# Substitutions in a minibinder against an archaeal SWIM-type domain

The target is a SWIM-type domain-containing protein from Archaea.

Target sequence: MTTEEFKRNKRKVFKRIKSEEELDESLEKSIIEAYGSRGKRAIEVVKSGRVRRDKKRWFVQGREKEYEIVESHCSCYDYVLNIATGKADVDMCYHALAKNIQELLDMQ

Starting binder sequence: GKEAERRRRRRELAEGFRRLFKKIKKLKRAMIKRGEEDLEPIDEFAKSAERTFSELLEEIEEQ

In silico complex, binder last:
């Protein structure tokens, strides 16, 4: 997926999340189209209740530890090695993506 | 060889960490500019990022 294609897909996805009260099947497919396997894993995290908020702080339960998320940033291996370096074509690991989905859903 | 691969991995990790720390600093400055009174989230995130970097470096040195 090209950088411009990703940006278009991301804009559509997040616009829909802001306007809808839940993740329907169509929206989930759009998330996966934009983010691939990270999108699928993020949806699973949201649906299983693994995103936690404590006042202004956000946490996501990973496989072995909980990760704090600030905006779109995470300290997990995927974020540091692939996202922050620009190797991946997407802007978030699945932990950060899950938090940003949940945050918007909570605002409804 | 193994030594050259370790150097490449360390360089790659250092580059990723440098980019992450730049993002953290930029975000913290933005939070201060818009009047955020509670900086604990970004400060704790920075500490977590430093621990992850250290852990990854140790793993590379052990290989």
């Amino acid at each position: 997926m090209t950088t411009e294609e990703f940006k278009r897909n991301k804009r559509k996805v997040f616009k829909r999340i802001k306007s809808e009260e839940e993740l329907d099947e169509s929206l989930e497919k759009s998330i996966i189209e934009a983010y691939g396997s990270r999108g699928k894993r993020a949806i699973e995290v949201v649906k299983s209740g693994r995103v936690r908020r404590d006042k202004k702080r956000w946490f996501v339960q990973g496989r072995e530890k909980e990760y704090e998320i600030v905006e779109s940033h995470c300290s997990c291996y995927d974020y540091v090695l692939n996202i922050a370096t620009g190797k991946a074509d997407v802007d978030m690991c699945y932990h950060a993506l899950a938090k940003n989905i949940q945050e918007l859903l909570d605002m409804q | 060889g193994k030594e050259a691969e370790r150097r490449r991995r360390r360089r790659e990790l250092a580059e990723g960490f440098r980019r992450l720390f730049k993002k953290i600093k930029k975000l913290k400055r933005a939070m201060i500019k818009r009047g955020e009174e509670d900086l604990e989230p970004i400060d704790e995130f920075a500490k977590s990022a430093e621990r992850t970097f250290s852990e990854l470096l140790e793993e590379i040195e052990e290989q």

All structures and binding effects here are computed predictions, not measurements.

## Trial 1: Met31Tyr

Met31, in the binder's first helix, has no lasting contact with the target. Met31Tyr is a predicted improvement on the starting design and becomes the incumbent. The tyrosine hydrogen-bonds to target Glu71, probably helped by a hydroxyl group that methionine lacks. Contacts also appear elsewhere, with target Tyr77, Val80 and Ala84.

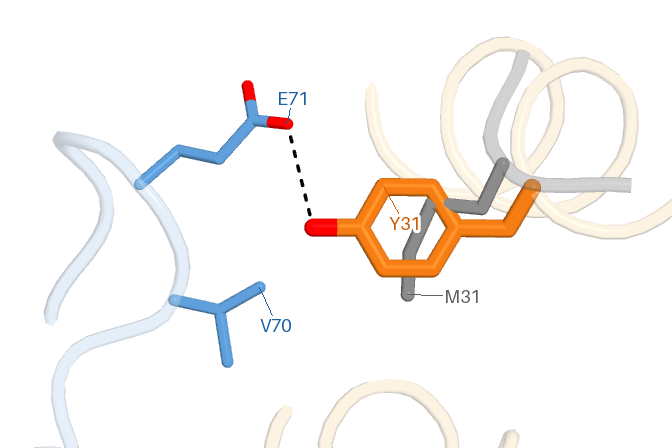
Met31Tyr, with the old side chain in gray, the new one in orange, and target Val70 and Glu71 in blue. Here and below, any dashes link polar atoms that lie close in one sampled model; only those that persist from model to model count as bonds in the text.

## Trial 2: Glu37Lys

Glu37 sits in the loop between the binder's helices, without a steady partner on the target. For this binder, Glu37Lys is predicted to be binding-neutral, so the incumbent stays. Lysine finds no partner either, which may be why reversing the charge matters so little.

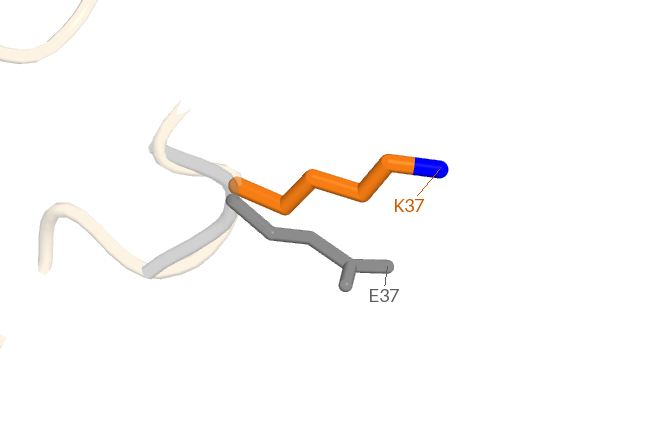
Glu37Lys, with no target residue near enough to draw.

## Trial 3: Glu12Thr and Pro41Asp

In the binder's first helix, Glu12 grazes target Thr85 and Lys87; in its second, Pro41 rests against target Arg57. Our model suggests that Glu12Thr with Pro41Asp does not appreciably affect recognition, and neither is kept. Thr12 remains at the fringe, while Asp41 forms a salt bridge with target Lys56, perhaps offsetting the lost proline contact.

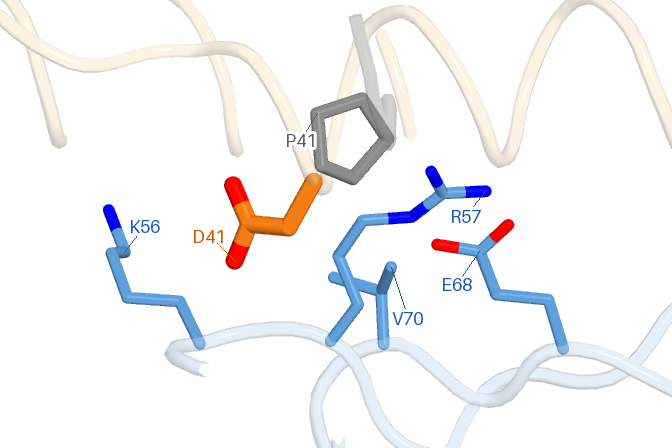
Pro41Asp beside target Lys56, Arg57, Glu68 and Val70.

## Trial 4: Leu27Val

Binder Leu27, in the first helix, lies against target Glu71. Leu27Val makes predicted binding essentially no different, and the incumbent holds. Valine still reaches that glutamate, so a shorter side chain seems sufficient. Elsewhere, binder Tyr31 loses its hydrogen bond, while binder Ser48 gains one to target Ser75.

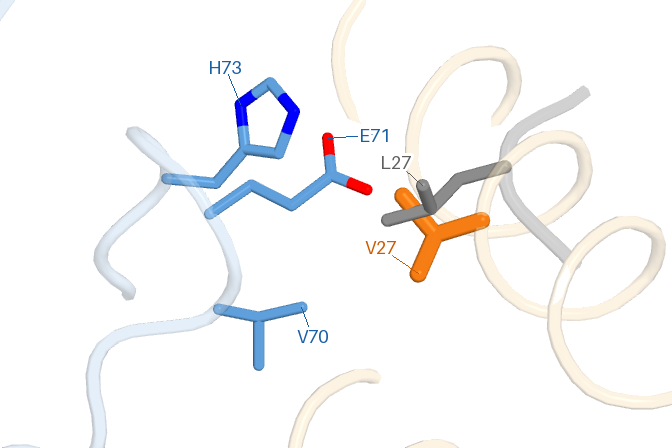
Leu27Val with target Val70, Glu71 and His73.

## Trial 5: Glu44Arg

Glu44, in the incumbent's second helix, makes no persistent target contact. The Glu44Arg variant's modelled affinity stays about level, and it is set aside. Arginine forms a salt bridge with target Glu68 but also lies against the positively charged target Arg57. Attraction and repulsion may roughly cancel.

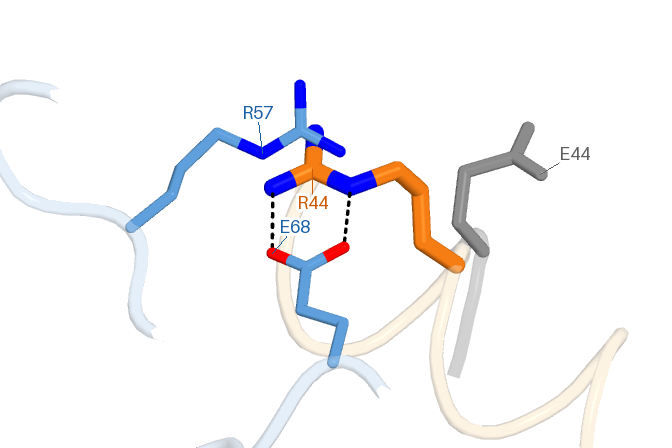
Glu44Arg with target Arg57 and Glu68.

## Trial 6: Glu12Tyr and Ala49His

Binder Glu12 skims target Thr85 and Lys87, and Ala49, in the second helix, lightly meets target Ser75 and Val80. Where Glu12Tyr and Ala49His are made together, predicted affinity falls steeply, so the incumbent stays. Tyr12 only brushes target Leu81. His49 presses against target Ser75, which loses its contact with binder Phe45 and its backbone hydrogen bond with binder Thr52. Crowding by histidine is plausible, but neither substitution is tested alone.

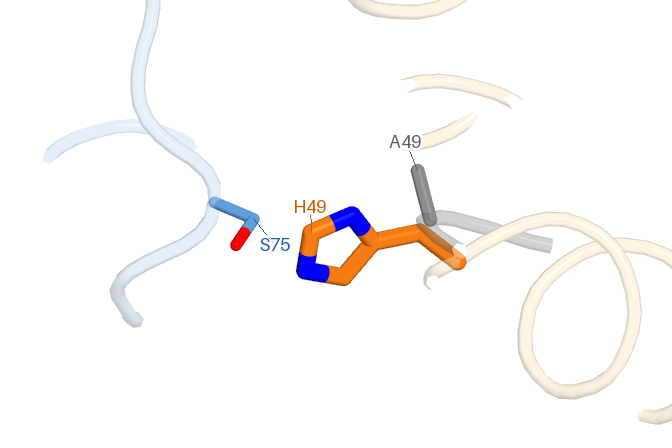
Ala49His near target Ser75, with the old binder laid onto the new pose.

## Trial 7: Leu27Trp

Binder Leu27, which touches target Glu71, now becomes a bulky tryptophan. The result is a large predicted regression from the incumbent and is discarded. Trp27 lies against target His73 instead. Its rigid rings may fit poorly in a space that accepts leucine or valine.

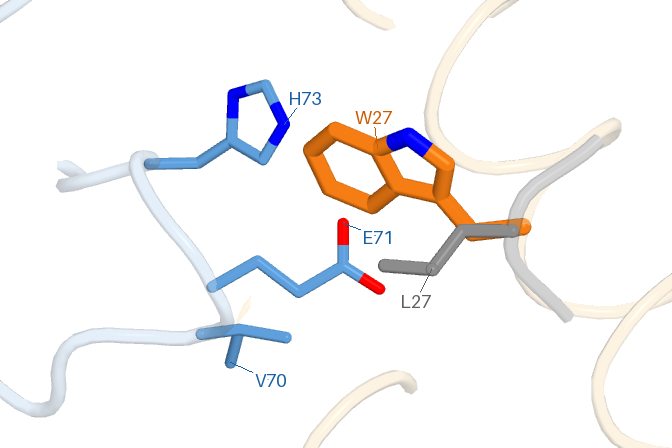
Leu27Trp with target Val70, Glu71 and His73.

## Trial 8: Leu27Val and Leu56Gln

Binder Leu27 contacts target Glu71, while Leu56, in the second helix, nestles against target Tyr77, Val80 and Leu81. For this binder, Leu27Val with Leu56Gln is predicted to help binding, and both enter the incumbent.

Val27 keeps the glutamate contact, and Gln56 keeps only target Tyr77. The first helix gains contacts: binder Leu13 meets target Tyr77, and binder Phe17 meets target Ser75 and Val80. Since Leu27Val alone was neutral, the gain probably depends on glutamine, by itself or together with valine. Giving up some hydrophobic contact at position 56 may let the other helix settle closer.

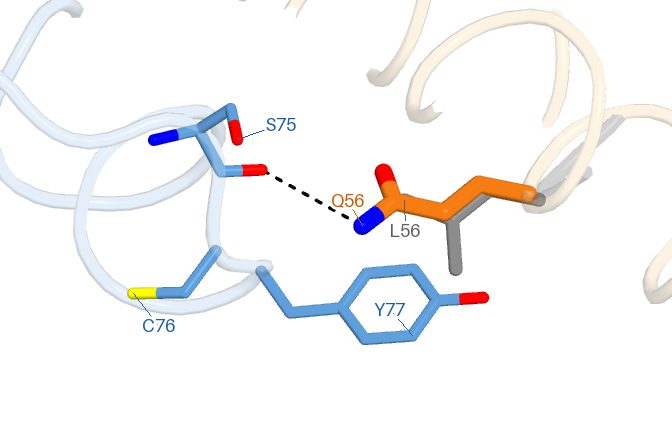
Leu56Gln near target Ser75, Cys76 and Tyr77, with the old binder laid onto the new pose.

## Trial 9: Gly16Ile and Glu55Gln

Gly16, in the binder's first helix, just reaches target Val80, Ala84 and Thr85, and Glu55, in the second, forms a salt bridge with target Lys65. Our model suggests that Gly16Ile with Glu55Gln severely hinders recognition, so the pair is dropped. Ile16 leans on target Thr85, and Gln55 trades the salt bridge for a hydrogen bond to target Tyr77. Binder Leu13 and Phe17 lose contact with target Tyr77 and Ser75, respectively. Isoleucine may wedge the helix away, though the lost charge could also contribute.

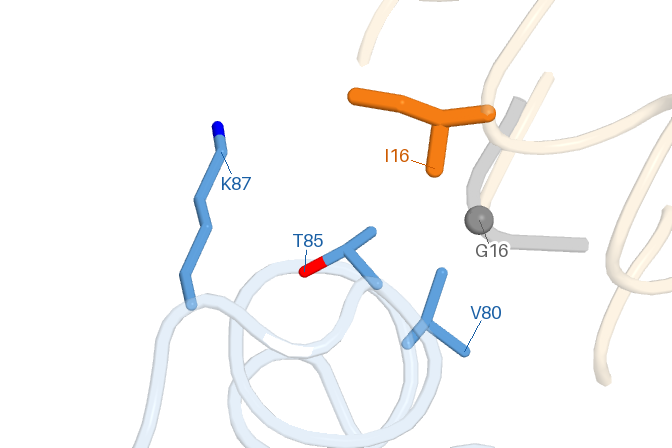
Gly16Ile with target Val80, Thr85 and Lys87.

## Trial 10: Gly16Phe

Binder Gly16, close to target Val80, Ala84 and Thr85, now changes alone. Gly16Phe makes predicted binding much weaker and is rejected. The binder adopts a different pose, with Phe16 against target Glu68, Val70 and His73. The original arrangement apparently has no room for a ring here.

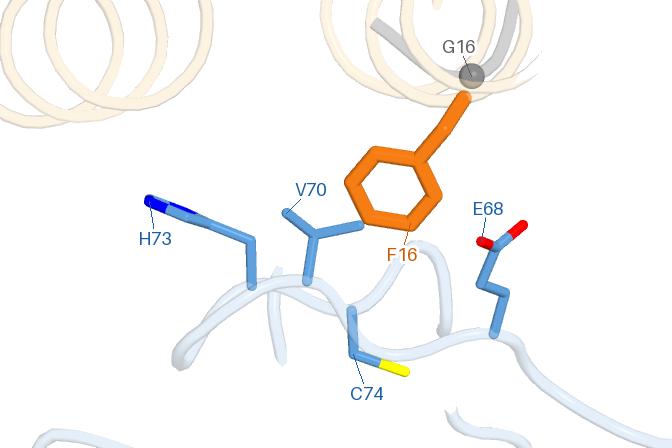
Gly16Phe near target Glu68, Val70, His73 and Cys74, with the old binder laid onto the new pose.

## Trial 11: Val27Ile

Binder Val27 rests on target Glu71, and isoleucine lengthens it by one carbon. The Val27Ile variant's computed affinity sinks far below the incumbent's, so valine stays. Ile27 adds a contact with target Val70, but binder Leu13 and Phe17 lose their contacts, and binder Arg51 comes near the like-charged target Lys65. Size alone cannot explain this, because the equally large leucine was tolerated earlier. Isoleucine's particular shape may shift the helices in this version of the binder.

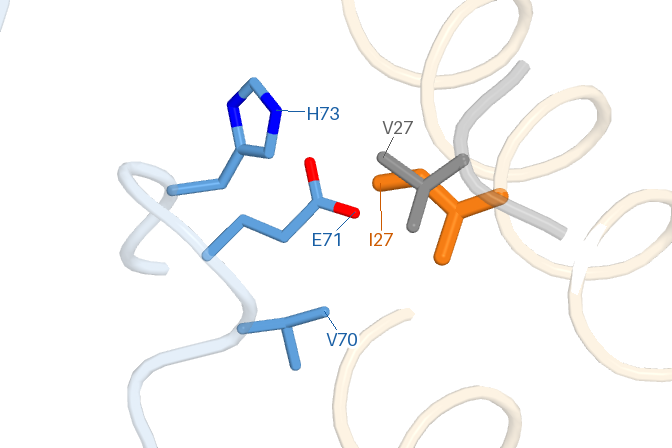
Val27Ile with target Val70, Glu71 and His73.

## Trial 12: Asp38Gln and Glu55Met

Asp38, in the binder's loop, grazes target Lys56, and binder Glu55 pairs with target Lys65. Where Asp38Gln and Glu55Met are made, expected affinity is preserved, and the incumbent remains. Gln38 hydrogen-bonds to target Lys56, while Met55 has no steady partner. Either the salt bridge is dispensable or the new bond compensates for it.

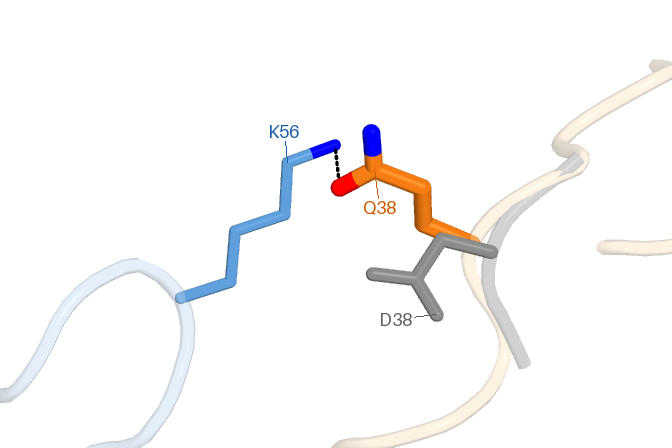
Asp38Gln beside target Lys56.

## Trial 13: Glu44Gln and Glu59Leu

In the incumbent's second helix, Glu44 now lies along target Arg57, and Glu59 hydrogen-bonds to target Tyr77. Glu44Gln with Glu59Leu brings no real predicted change and is not carried forward. The similarly shaped Gln44 retains the arginine contact, while Leu59 disengages, suggesting that the hydrogen bond contributes little.

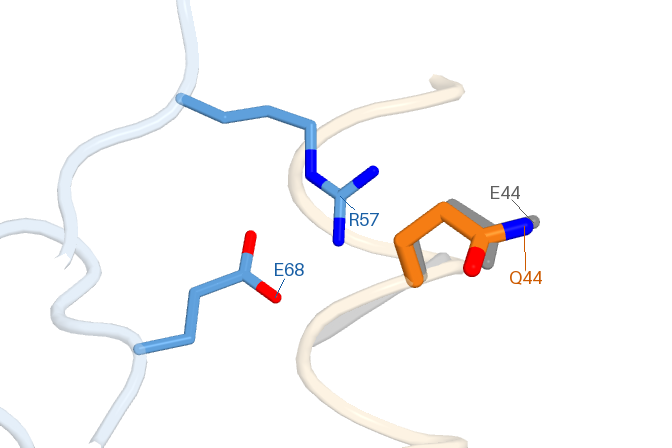
Glu44Gln with target Arg57 and Glu68.

## Trial 14: Leu13Tyr

Leu13, in the binder's first helix, sits against target Tyr77. For this binder, Leu13Tyr is predicted to hinder binding, so leucine stays. Tyr13 spreads across target Tyr77, Val80 and Leu81, and binder Glu59 loses its hydrogen bond. That bond also vanished in the previous trial without apparent cost, so the contacts do not readily explain the decline.

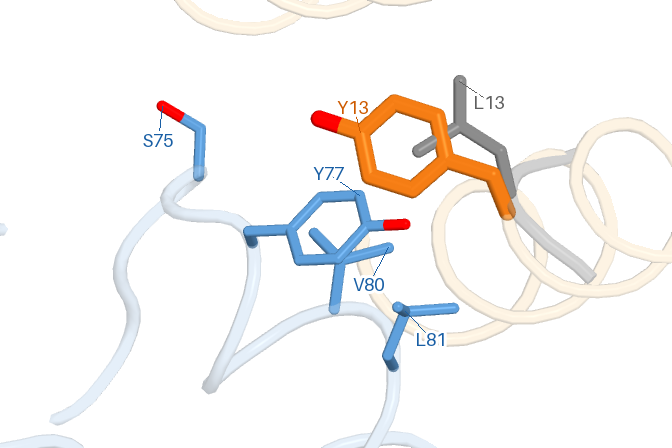
Leu13Tyr with target Ser75, Tyr77, Val80 and Leu81.

## Trial 15: Phe17Gly and Ser48Glu

Binder Phe17 covers target Ser75 and Val80, while Ser48, in the second helix, brushes target Glu68. Our model suggests that Phe17Gly with Ser48Glu greatly hinders recognition, and the incumbent stands. Glu48 touches target Ser75 and forms a salt bridge with target Lys65, but Gly17 holds on to nothing. Swapping an aromatic ring for flexible glycine could cost both packing and helix stability, although the two substitutions cannot be separated here.

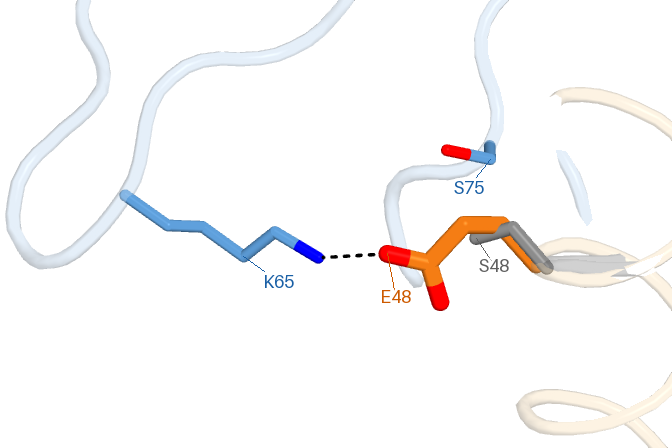
Ser48Glu near target Lys65 and Ser75, with the old binder laid onto the new pose.

## Trial 16: Gly16Tyr

Binder Gly16 makes only glancing contact with target Val80, Ala84 and Thr85. Gly16Tyr makes computed binding far weaker, and glycine is retained. The variant cannot be placed reliably on the target, so there are no new contacts to interpret. Lack of space would fit all three replacements tried here.

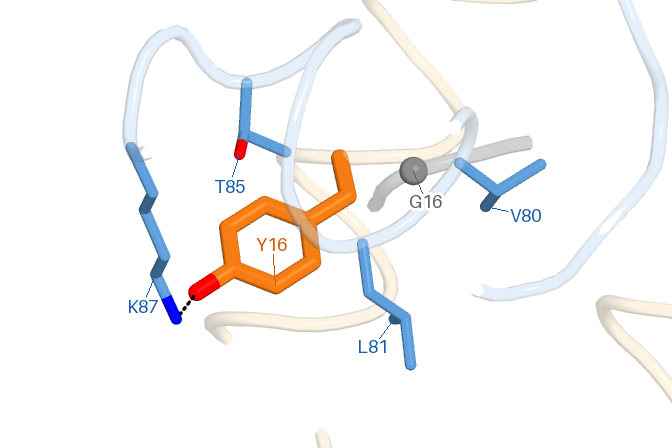
Gly16Tyr with target Val80, Leu81, Thr85 and Lys87.

## Trial 17: Thr52Ser

Thr52, in the binder's second helix, hydrogen-bonds to target Lys65 and rests against target Ser75. The Thr52Ser variant's predicted affinity rises above the incumbent's, and it takes over. Ser52 hydrogen-bonds to both target residues, and binder Glu44 gains a salt bridge with target Arg57. Removing threonine's methyl group probably frees the hydroxyl to find a better angle.

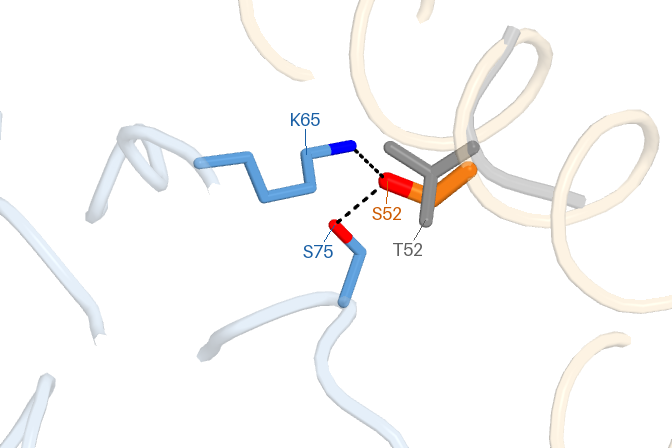
Thr52Ser with target Lys65 and Ser75.

## Trial 18: Glu59His

Binder Glu59 lies against target Tyr77 and hydrogen-bonds to it. With Glu59His, modelled affinity is roughly preserved, and the incumbent is unchanged. Histidine makes no lasting contact, again suggesting that this position near the helix end matters little.

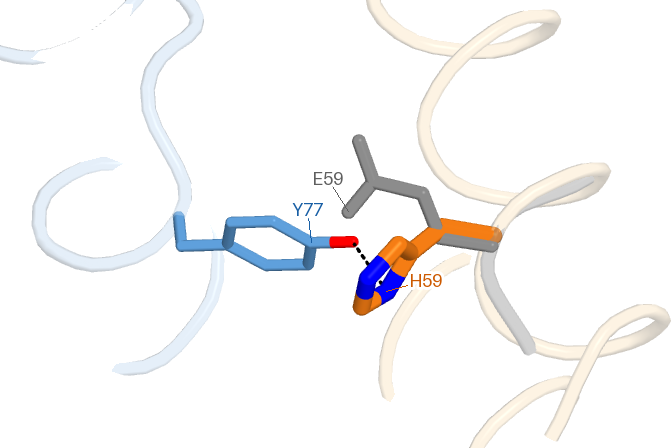
Glu59His beside target Tyr77.

## The final design: Leu27Val, Met31Tyr, Thr52Ser and Leu56Gln

The best design overall comes from trial 17 and carries these four substitutions. It is predicted to bind far better than the starting design, and its interface is modelled with confidence.

Final binder sequence: GKEAERRRRRRELAEGFRRLFKKIKKVKRAYIKRGEEDLEPIDEFAKSAERSFSEQLEEIEEQ

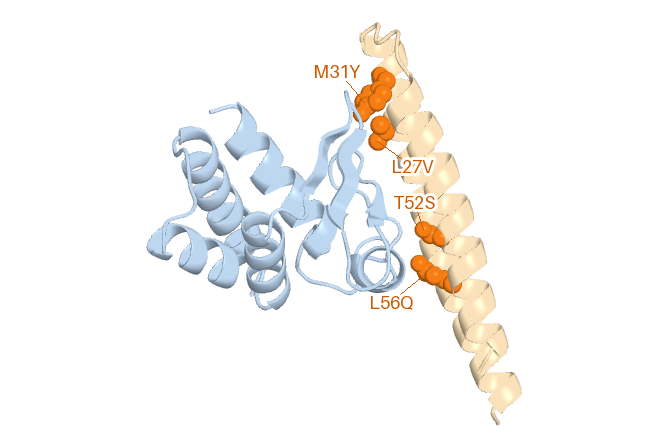
The whole final complex, with the target in pale blue, the binder in pale orange and the side chains that differ from the start as orange spheres.

## What this target wants from a binder

The predictions favor a first helix that lies close to the target stretch from Ser75 to Thr85. Hydrophobic binder residues Leu13, Phe17 and Leu20 cover target Tyr77, Val80 and Tyr79, respectively, and binder Arg19 hydrogen-bonds to the backbone of target Thr85. Glycine at binder position 16 appears to allow this close approach. Compact valine suits position 27, beside target Glu71. Tyrosine is favored over methionine at 31, although its hydrogen bond does not persist in the final model.

On the second helix, binder Phe45 provides a broad aromatic contact with target Glu68, Ile69, Val70, His73 and Cys74, though it is never varied. Around target Ser75, the predictions favor neutral polar side chains: serine at binder position 52, and glutamine at 56, which hydrogen-bonds to the target backbone there. Binder glutamates 12, 36, 44 and 55 pair with target Lys87, Lys56, Arg57 and Lys65, respectively, but no variant that introduces a charged residue improves predicted binding.

The predictions argue against bulk at binder position 16, tryptophan or isoleucine at 27, and tyrosine at 13. Glycine at 17 and histidine at 49 are also suspect, though each is tried only in a pair. Overall, they favor a close fit and well-placed hydrogen bonds over simply adding contacts.